# Reading a minibinder's interface with Mob1

The starting design is a 63-residue helical minibinder that lays its second and third helices against Maintenance of ploidy protein Mob1. All structures and effects here come from structure prediction, and none has been confirmed by experiment.

Target: MISEYRVSASTWCDAPPYSFCYCNSMSFFALHNRPRVFRPALAVPGSAPSRLREFARYSLGPGNLSRAVQLPEGEDVDEWLAVNVVDFYNHANMLYATVAEVCGPETCPIMNAGPRYDIPSSSAHPSYEYYYQDNNKYKKPTKLPASEYIENLLRYIQIIVDDDRIFPSKPGVSFPPTFLSIVKTMCRRMSRVYSHIYCAHFAVITALGLEPHLNTSFKHFFLFCREFKLVEMKEFEPLQELVDGILESDE

Starting binder: DILDILAYLLETGNIKEALSLYIEFSQQWQQHRIDDDDDDDDGSQGRIRAYRTFLKEFFRAFR

Modelled complex:
Amino acid sequence: MISEYRVSASTWCDAPPYSFCYCNSMSFFALHNRPRVFRPALAVPGSAPSRLREFARYSLGPGNLSRAVQLPEGEDVDEWLAVNVVDFYNHANMLYATVAEVCGPETCPIMNAGPRYDIPSSSAHPSYEYYYQDNNKYKKPTKLPASEYIENLLRYIQIIVDDDRIFPSKPGVSFPPTFLSIVKTMCRRMSRVYSHIYCAHFAVITALGLEPHLNTSFKHFFLFCREFKLVEMKEFEPLQELVDGILESDE
Amino acid sequence: DILDILAYLLETGNIKEALSLYIEFSQQWQQHRIDDDDDDDDGSQGRIRAYRTFLKEFFRAFR
């Protein structure tokens, strides 16, 4: 059983859900607290802004994701799980940030993977509703708005990833015997973030031009979870058509 | 430094560019790792832990 800290209300992902959108207009004052002379356009050719455009031009097309998820030969499986979980936490955090302005108690009063509006049989399939439960503030299954559910989940993962007793930083320190169970819980919960974004906010993702990014991130996450049997396939039911497409192209 | 570039993009609200850069960096790291494994050099043990430390610093910088 994973013990959780009491949740503080203050994170950068905890921006107000109202018209005052913190994520879209991050303060220039944060940049001024970094006295380094980093500028958007460096003085030399191939400056940081030029390099960003060069990196962004690299296709989000097929990397070898099937090979990228495989345990490298001779490596500790717990270390491999740990690095990938941190990576997907970063993905989920950034993807949620893209929809945080529109995901609030009025638009998403309960965490869900409802029928996607762009699936042909839009009202034939029951929506999935997710209840939040921990061993702390939410000891009983609790209906939360999607924004609160996701923000609690991201804080939960952050606390665990920062706990050296669970995610050791020092060489030679073993992961706890419960590590696989902890990773499975994290991945199951992260899968719900993907499902919510796809089902409730895909129009926003498309309008922002982020469909390739979401699809690449989810394909990578799904293949990783399948490789290590981290999430039961029934958890992916809200996204079954997407999963079927990934499996058909993966061979 | 890629952390400074990512921090700048996130702080200025350029989430699409930040996510694109993050994904491309991760793919390049994976390709470099795979290329080193094909050279039969088994020195990757500390590299994965170091990469995890780097990934953790990404979001710590924005607290």

Binder helix 2 runs from a hydrophobic patch around target M94 and L95 toward target W80. Helix 3 follows the target helix bearing E79, V83, D87 and N90. Each variant mutates the template, the best binder so far.

## L10→I/E24→D/Q30→W

Binder L10 and E24 have no steady contacts, while Q30 rests on target A68. What happens when these mutations put a large ring at 30?

The modelled interface deteriorates. W30 reaches target W80, N84, D87 and H220, and D24 hydrogen-bonds to target S59. But the binder shifts, and its I23 leaves target L60, so the new contacts may cost existing ones.

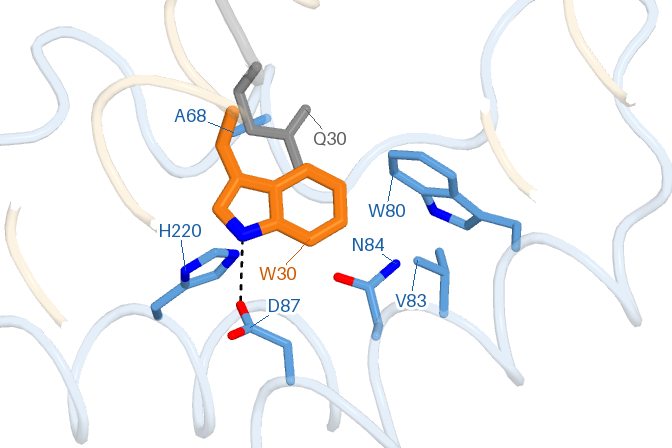
Q30→W near target A68, W80, N84, D87 and H220, with the old side chain gray, the new one orange and target residues blue. Here and below, any dashes link polar atoms that lie close in one sampled model; a bond that most other predictions lack is treated as absent in the text.

## I5→Q/E11→L/R63→F

Binder I5 has no stable partner, E11 grazes target L31, and R63 forms a salt bridge with target D162. Can a ring replace that charge?

Predicted affinity is about the same, and the template stays. In a shifted pose, F63 packs against target N93 and M94, perhaps offsetting the lost bridge.

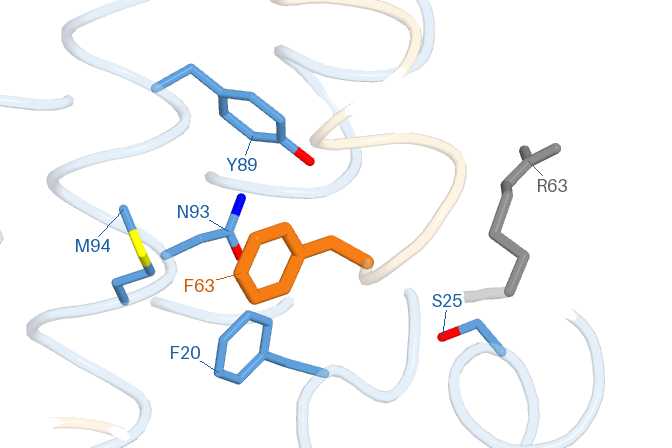
R63→F near target Y89, N93 and M94, with the old binder overlaid on the new pose.

## K16→Y/S20→L/R63→H

Binder K16 lies against target L210 and H213, S20 hydrogen-bonds to that histidine, and R63 pairs with target D162. How do less polar replacements fare?

Predicted affinity is lower. Y16 finds target F38 and L208, L20 finds target L52, and H63 finds target Q158. Losing the original hydrogen bond and salt bridge, as the pose moves, may outweigh these gains.

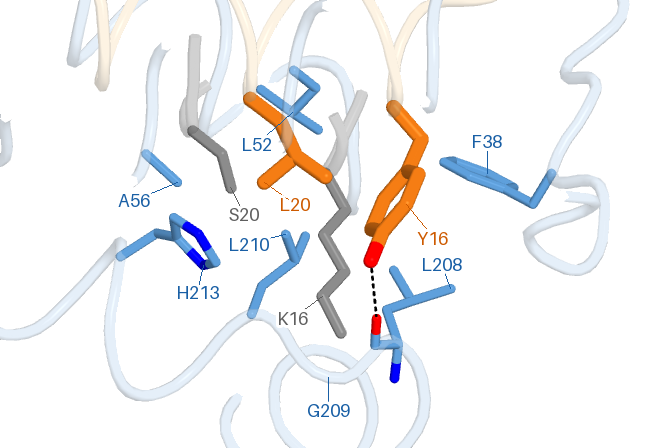
K16→Y/S20→L beside target F38, L52, L208, L210 and H213.

## Y22→H/I48→V

Binder Y22 hydrogen-bonds to target D87 and N90 and packs on H91 and M94. Binder I48 sits among target E75, E79, W80 and V83. Will smaller relatives serve?

The modelled interface holds level, leaving the template in place. H22 bonds to target N90 and H91, and V48 keeps the same neighbours. Each seems to preserve the essential chemistry.

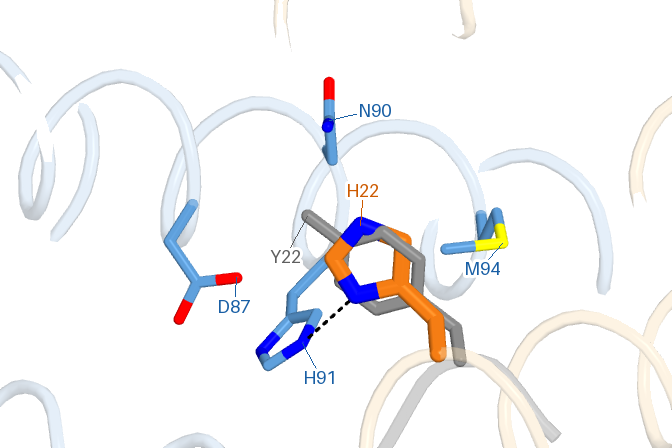
Y22→H among target D87, N90, H91 and M94.

## Y8→N/E24→R

Neither binder Y8, in helix 1, nor E24, in helix 2, touches the target steadily. What does removing a ring and reversing a charge do?

Predicted affinity scarcely moves, and neither mutation is kept. The new residues find no lasting partners either, which probably explains it.

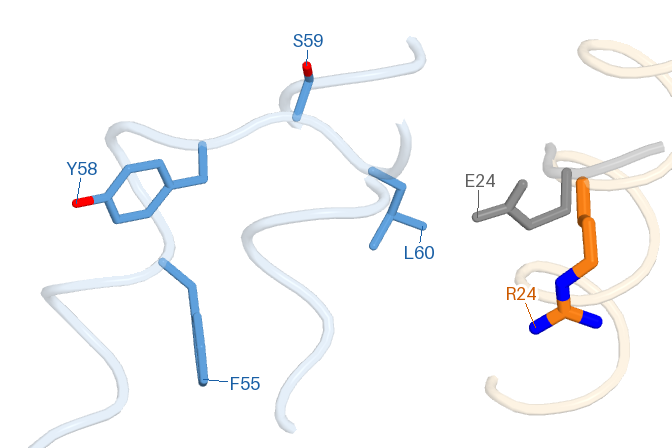
E24→R near target F55, Y58, S59 and L60.

## L19→M/F59→N

Binder L19 packs against target M94, L95 and H213, and F59 against target Y89 and N90. What comes of a flexible chain at 19 and an amide at 59?

The modelled interface improves, and this variant becomes the template. M19 keeps leucine's partners, while N59 stays on target Y89 and hydrogen-bonds to N90. An amide plausibly suits that polar neighbour, though neither mutation is tested alone.

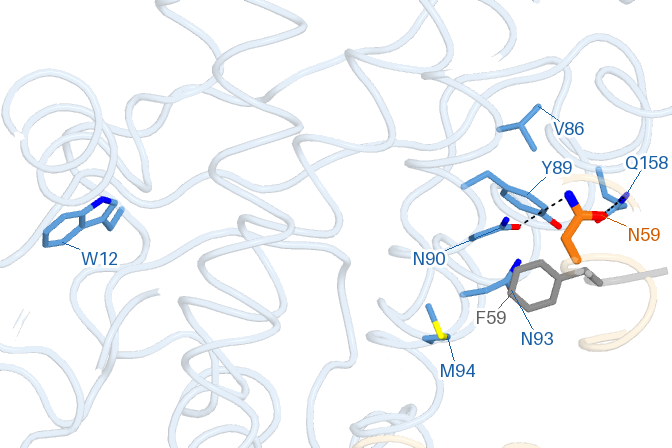
F59→N beside target Y89, N90 and Q158.

## Y22→A/R33→H

Binder Y22 still bonds to target D87 and N90, and R33 lies on target P72 and W80. Can both be shortened?

Predicted affinity is much lower. A22 touches only target M94, whereas H33 retains arginine's partners. Since histidine was tolerated at 22, losing the polar ring is the likelier cause.

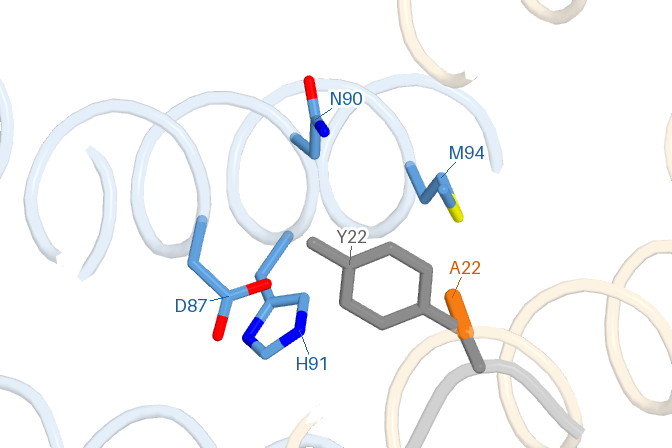
Y22→A facing target D87, N90, H91 and M94.

## I15→Q/S44→H

Binder I15 covers target M94 and T98, and loop residue S44 hydrogen-bonds to target E75. How do glutamine and histidine compare?

Here the modelled interface deteriorates. The pose moves, Q15 only brushes target T98, and H44 has no steady partner. Lost hydrophobic packing, the lost hydrogen bond, or both could be responsible.

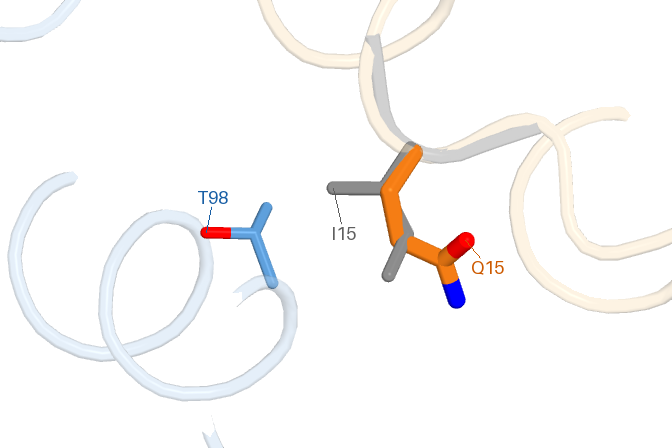
I15→Q near target T98, with the old binder overlaid on the new pose.

## D41→H/L55→N/F62→M

Binder D41 sits in a loop without steady contacts. L55 packs on target D87, and F62 on target N93 and M94. What follows from recasting all three?

Predicted affinity is higher, and all three enter the template. The binder resettles, with N55 hydrogen-bonding to target D87 and the backbone of V83. M62 packs on target F38, N90 and N93, while H41 stays free. An amide may suit the acidic D87 better than leucine does, but the credit cannot be divided.

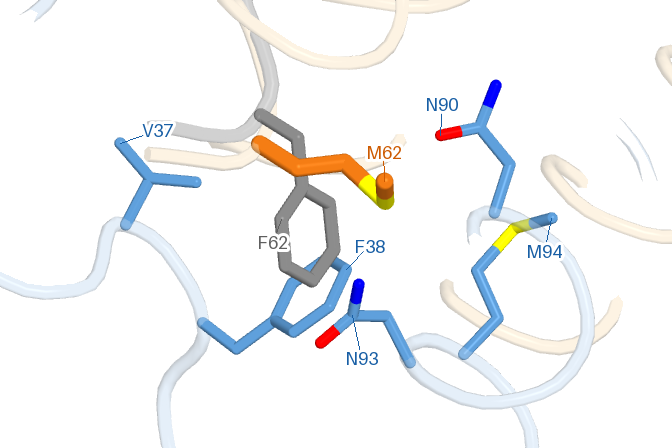
F62→M near target F38, N90, N93 and M94, with the old binder overlaid on the new pose.

## F58→L/M62→K

Binder F58 rests on target N90 and M94, and M62 on target F38, N90 and N93. What if one shrinks and the other gains a charge?

The modelled interface deteriorates sharply. The pose shifts, L58 keeps only target M94, and K62 bonds to target N90 but leaves F38. A charge beside the hydrophobic M94 may be costly.

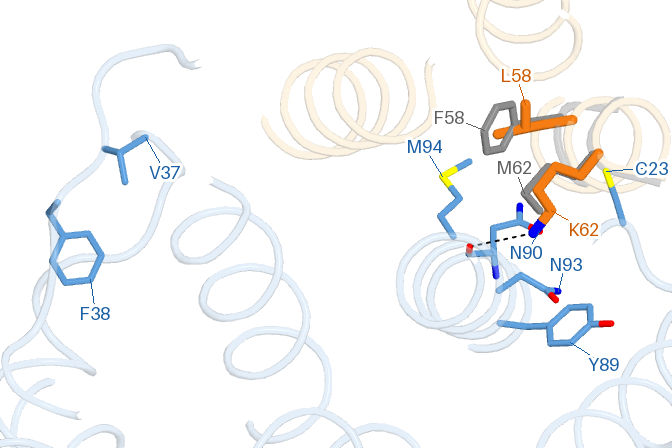
F58→L/M62→K around target F38, N90, N93 and M94.

## E11→Q/R33→F/F58→L

Binder E11 has no steady contact, R33 lies on target P72 and W80, and F58 on target N90 and M94. How does L58 fare in this company?

Predicted affinity is essentially unchanged, so the template stands. F33 keeps arginine's partners, while L58 only skims its own. This points toward K62 as the previous variant's main problem, although the accompanying mutations differ.

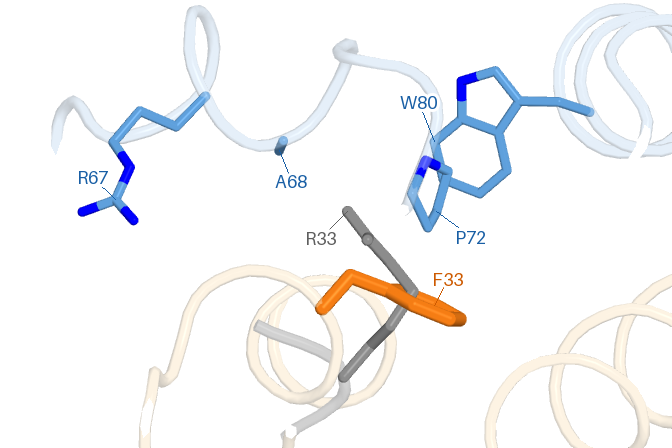
R33→F beside target P72 and W80.

## L21→A/Q45→W/Y51→A

Binder L21 touches target F55, Q45 meets target E75, and Y51 packs on target V83 and bonds to D87. Can bulk be moved from 21 and 51 to 45?

Predicted affinity falls far lower. W45 spreads over the target loop around P171, but the pose shifts, A21 loses contact, and A51 gives up target V83 and D87. The added packing apparently cannot repay those losses.

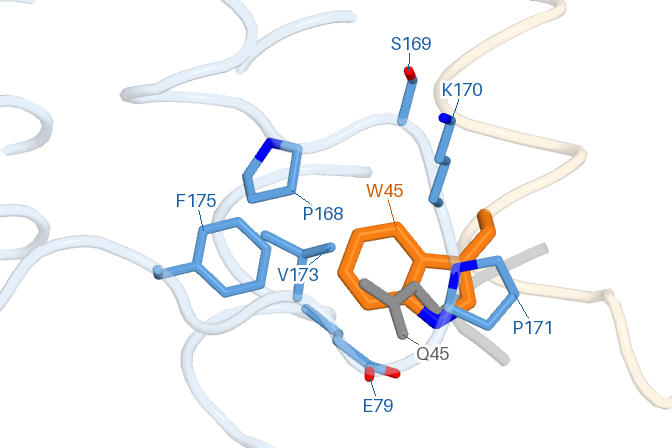
Q45→W near target E79, P168, P171 and F175, with the old binder overlaid on the new pose.

## I48→R/N55→L

Binder I48 nestles against target W80 and V83, near E75 and E79, while N55 bonds to target V83 and D87. What do a positive charge and a return to leucine bring?

The modelled interface deteriorates badly. R48 forms a salt bridge with target E75, but L55 cannot make the amide's hydrogen bonds, and the binder moves. This fits a useful role for N55, though arginine may also crowd its site.

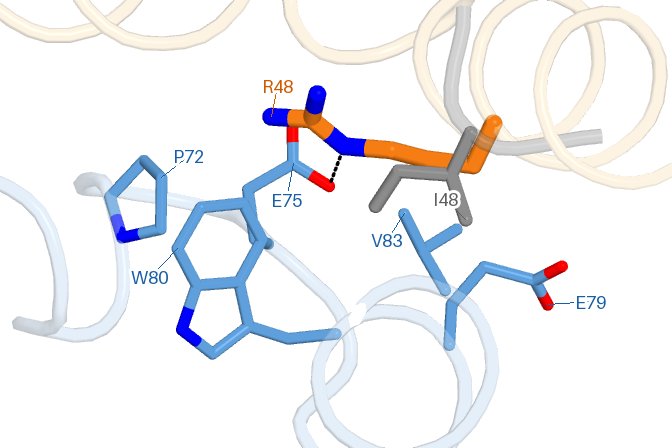
I48→R among target E75, E79, W80 and V83, with the old binder overlaid on the new pose.

## Q30→F/R52→M

Binder Q30 touches target A68, and R52 forms a salt bridge with target E79 and bonds to the backbone of P168. Will hydrophobic side chains do as well?

Predicted affinity is lower. In an altered pose, F30 adds target W80, N84 and H220, and M52 adds target V86 and F167. Losing arginine's polar links is one likely cost; a large hydrophobic ring at 30 may be another.

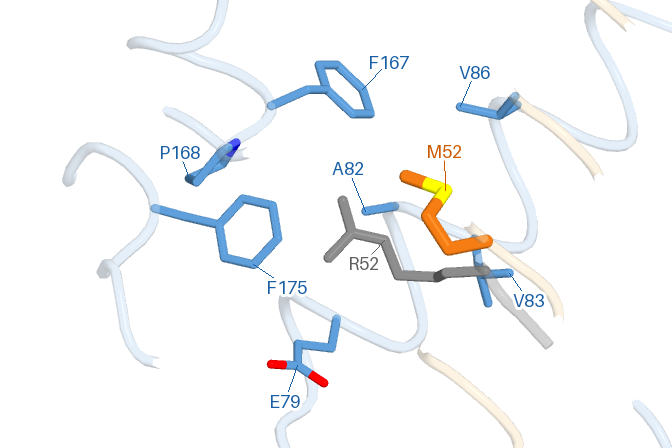
R52→M near target E79, V86, F167 and P168.

## I23→L/Q30→H

Binder I23 packs on target L60 and H213, and Q30 on target A68. What about an isomer and a small polar ring?

The modelled interface is about as good, and the template is retained. L23 adds target H91, while H30 bonds to the backbone of target A68 and touches W80 and H220. The contacts do not explain why these additions bring no gain.

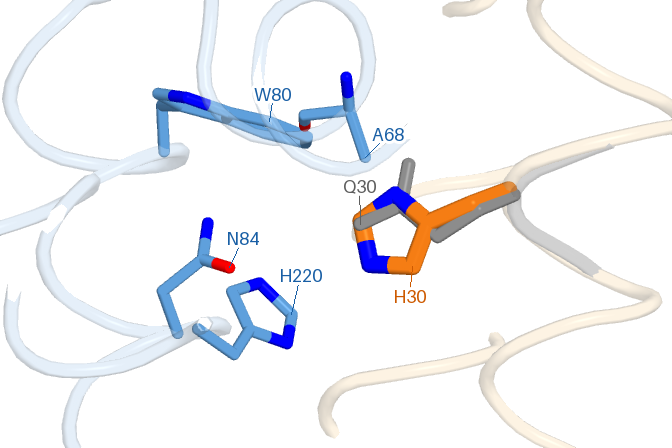
Q30→H beside target A68, W80 and H220.

## I15→R/F58→H/R60→N

Binder I15 and F58 both lie on target M94, and R60 has no steady partner. How does this patch respond to polar replacements?

Predicted affinity is far lower, and the binder cannot be placed reliably, so there are no contacts to read. Removing hydrophobic cover from target M94 on two sides is a plausible cause.

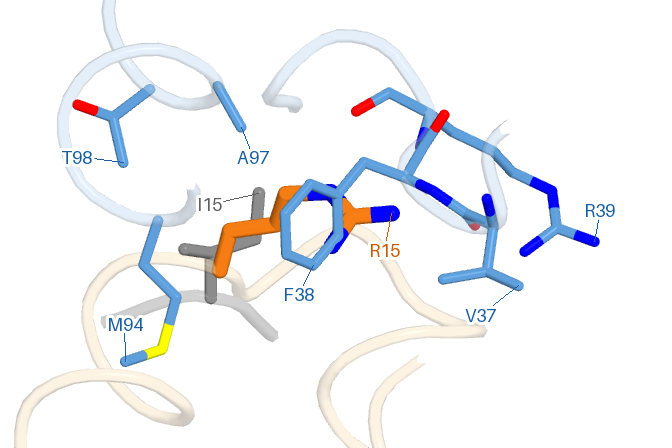
I15→R near target M94 and T98, with the variant overlaid on the earlier design's pose.

## What Mob1 asks of a binder

The best design carries L19→M/D41→H/L55→N/F59→N/F62→M. Its interface is confidently modelled, and its predicted affinity is higher than the starting binder's.

Final binder: DILDILAYLLETGNIKEAMSLYIEFSQQWQQHRIDDDDDDHDGSQGRIRAYRTFNKEFNRAMR

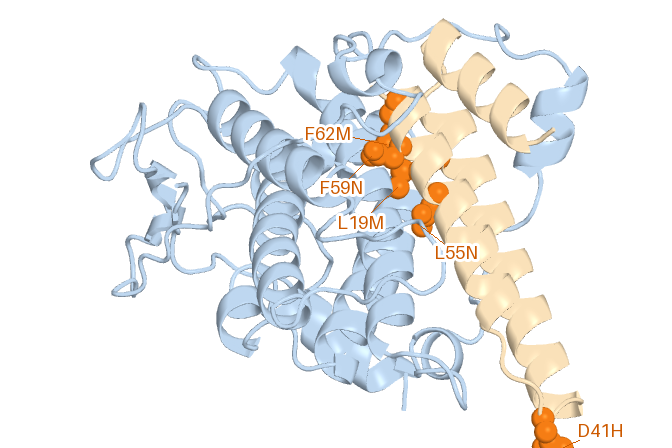
The final complex, with the target pale blue, the binder pale orange and side chains that differ from the start as orange spheres.

The predictions favor hydrophobic side chains at binder 15, 19, 23 and 58, around target M94, L95 and H213, and a compact one at 48, against target W80 and V83. Along target D87 and N90 they favor hydrogen bonding, with a polar ring at binder 22, tyrosine at 51, and asparagines at 55 and 59. They also favor keeping binder R52 opposite target E79, S20 beside target H213, and methionine at 62.

Since mutations always come in groups, these preferences are inferences. The predictions argue against alanine at binder 22 or 51, charge at 15, 48 or 62, and large hydrophobic rings at 30 or 45, where extra contacts come with a displaced pose.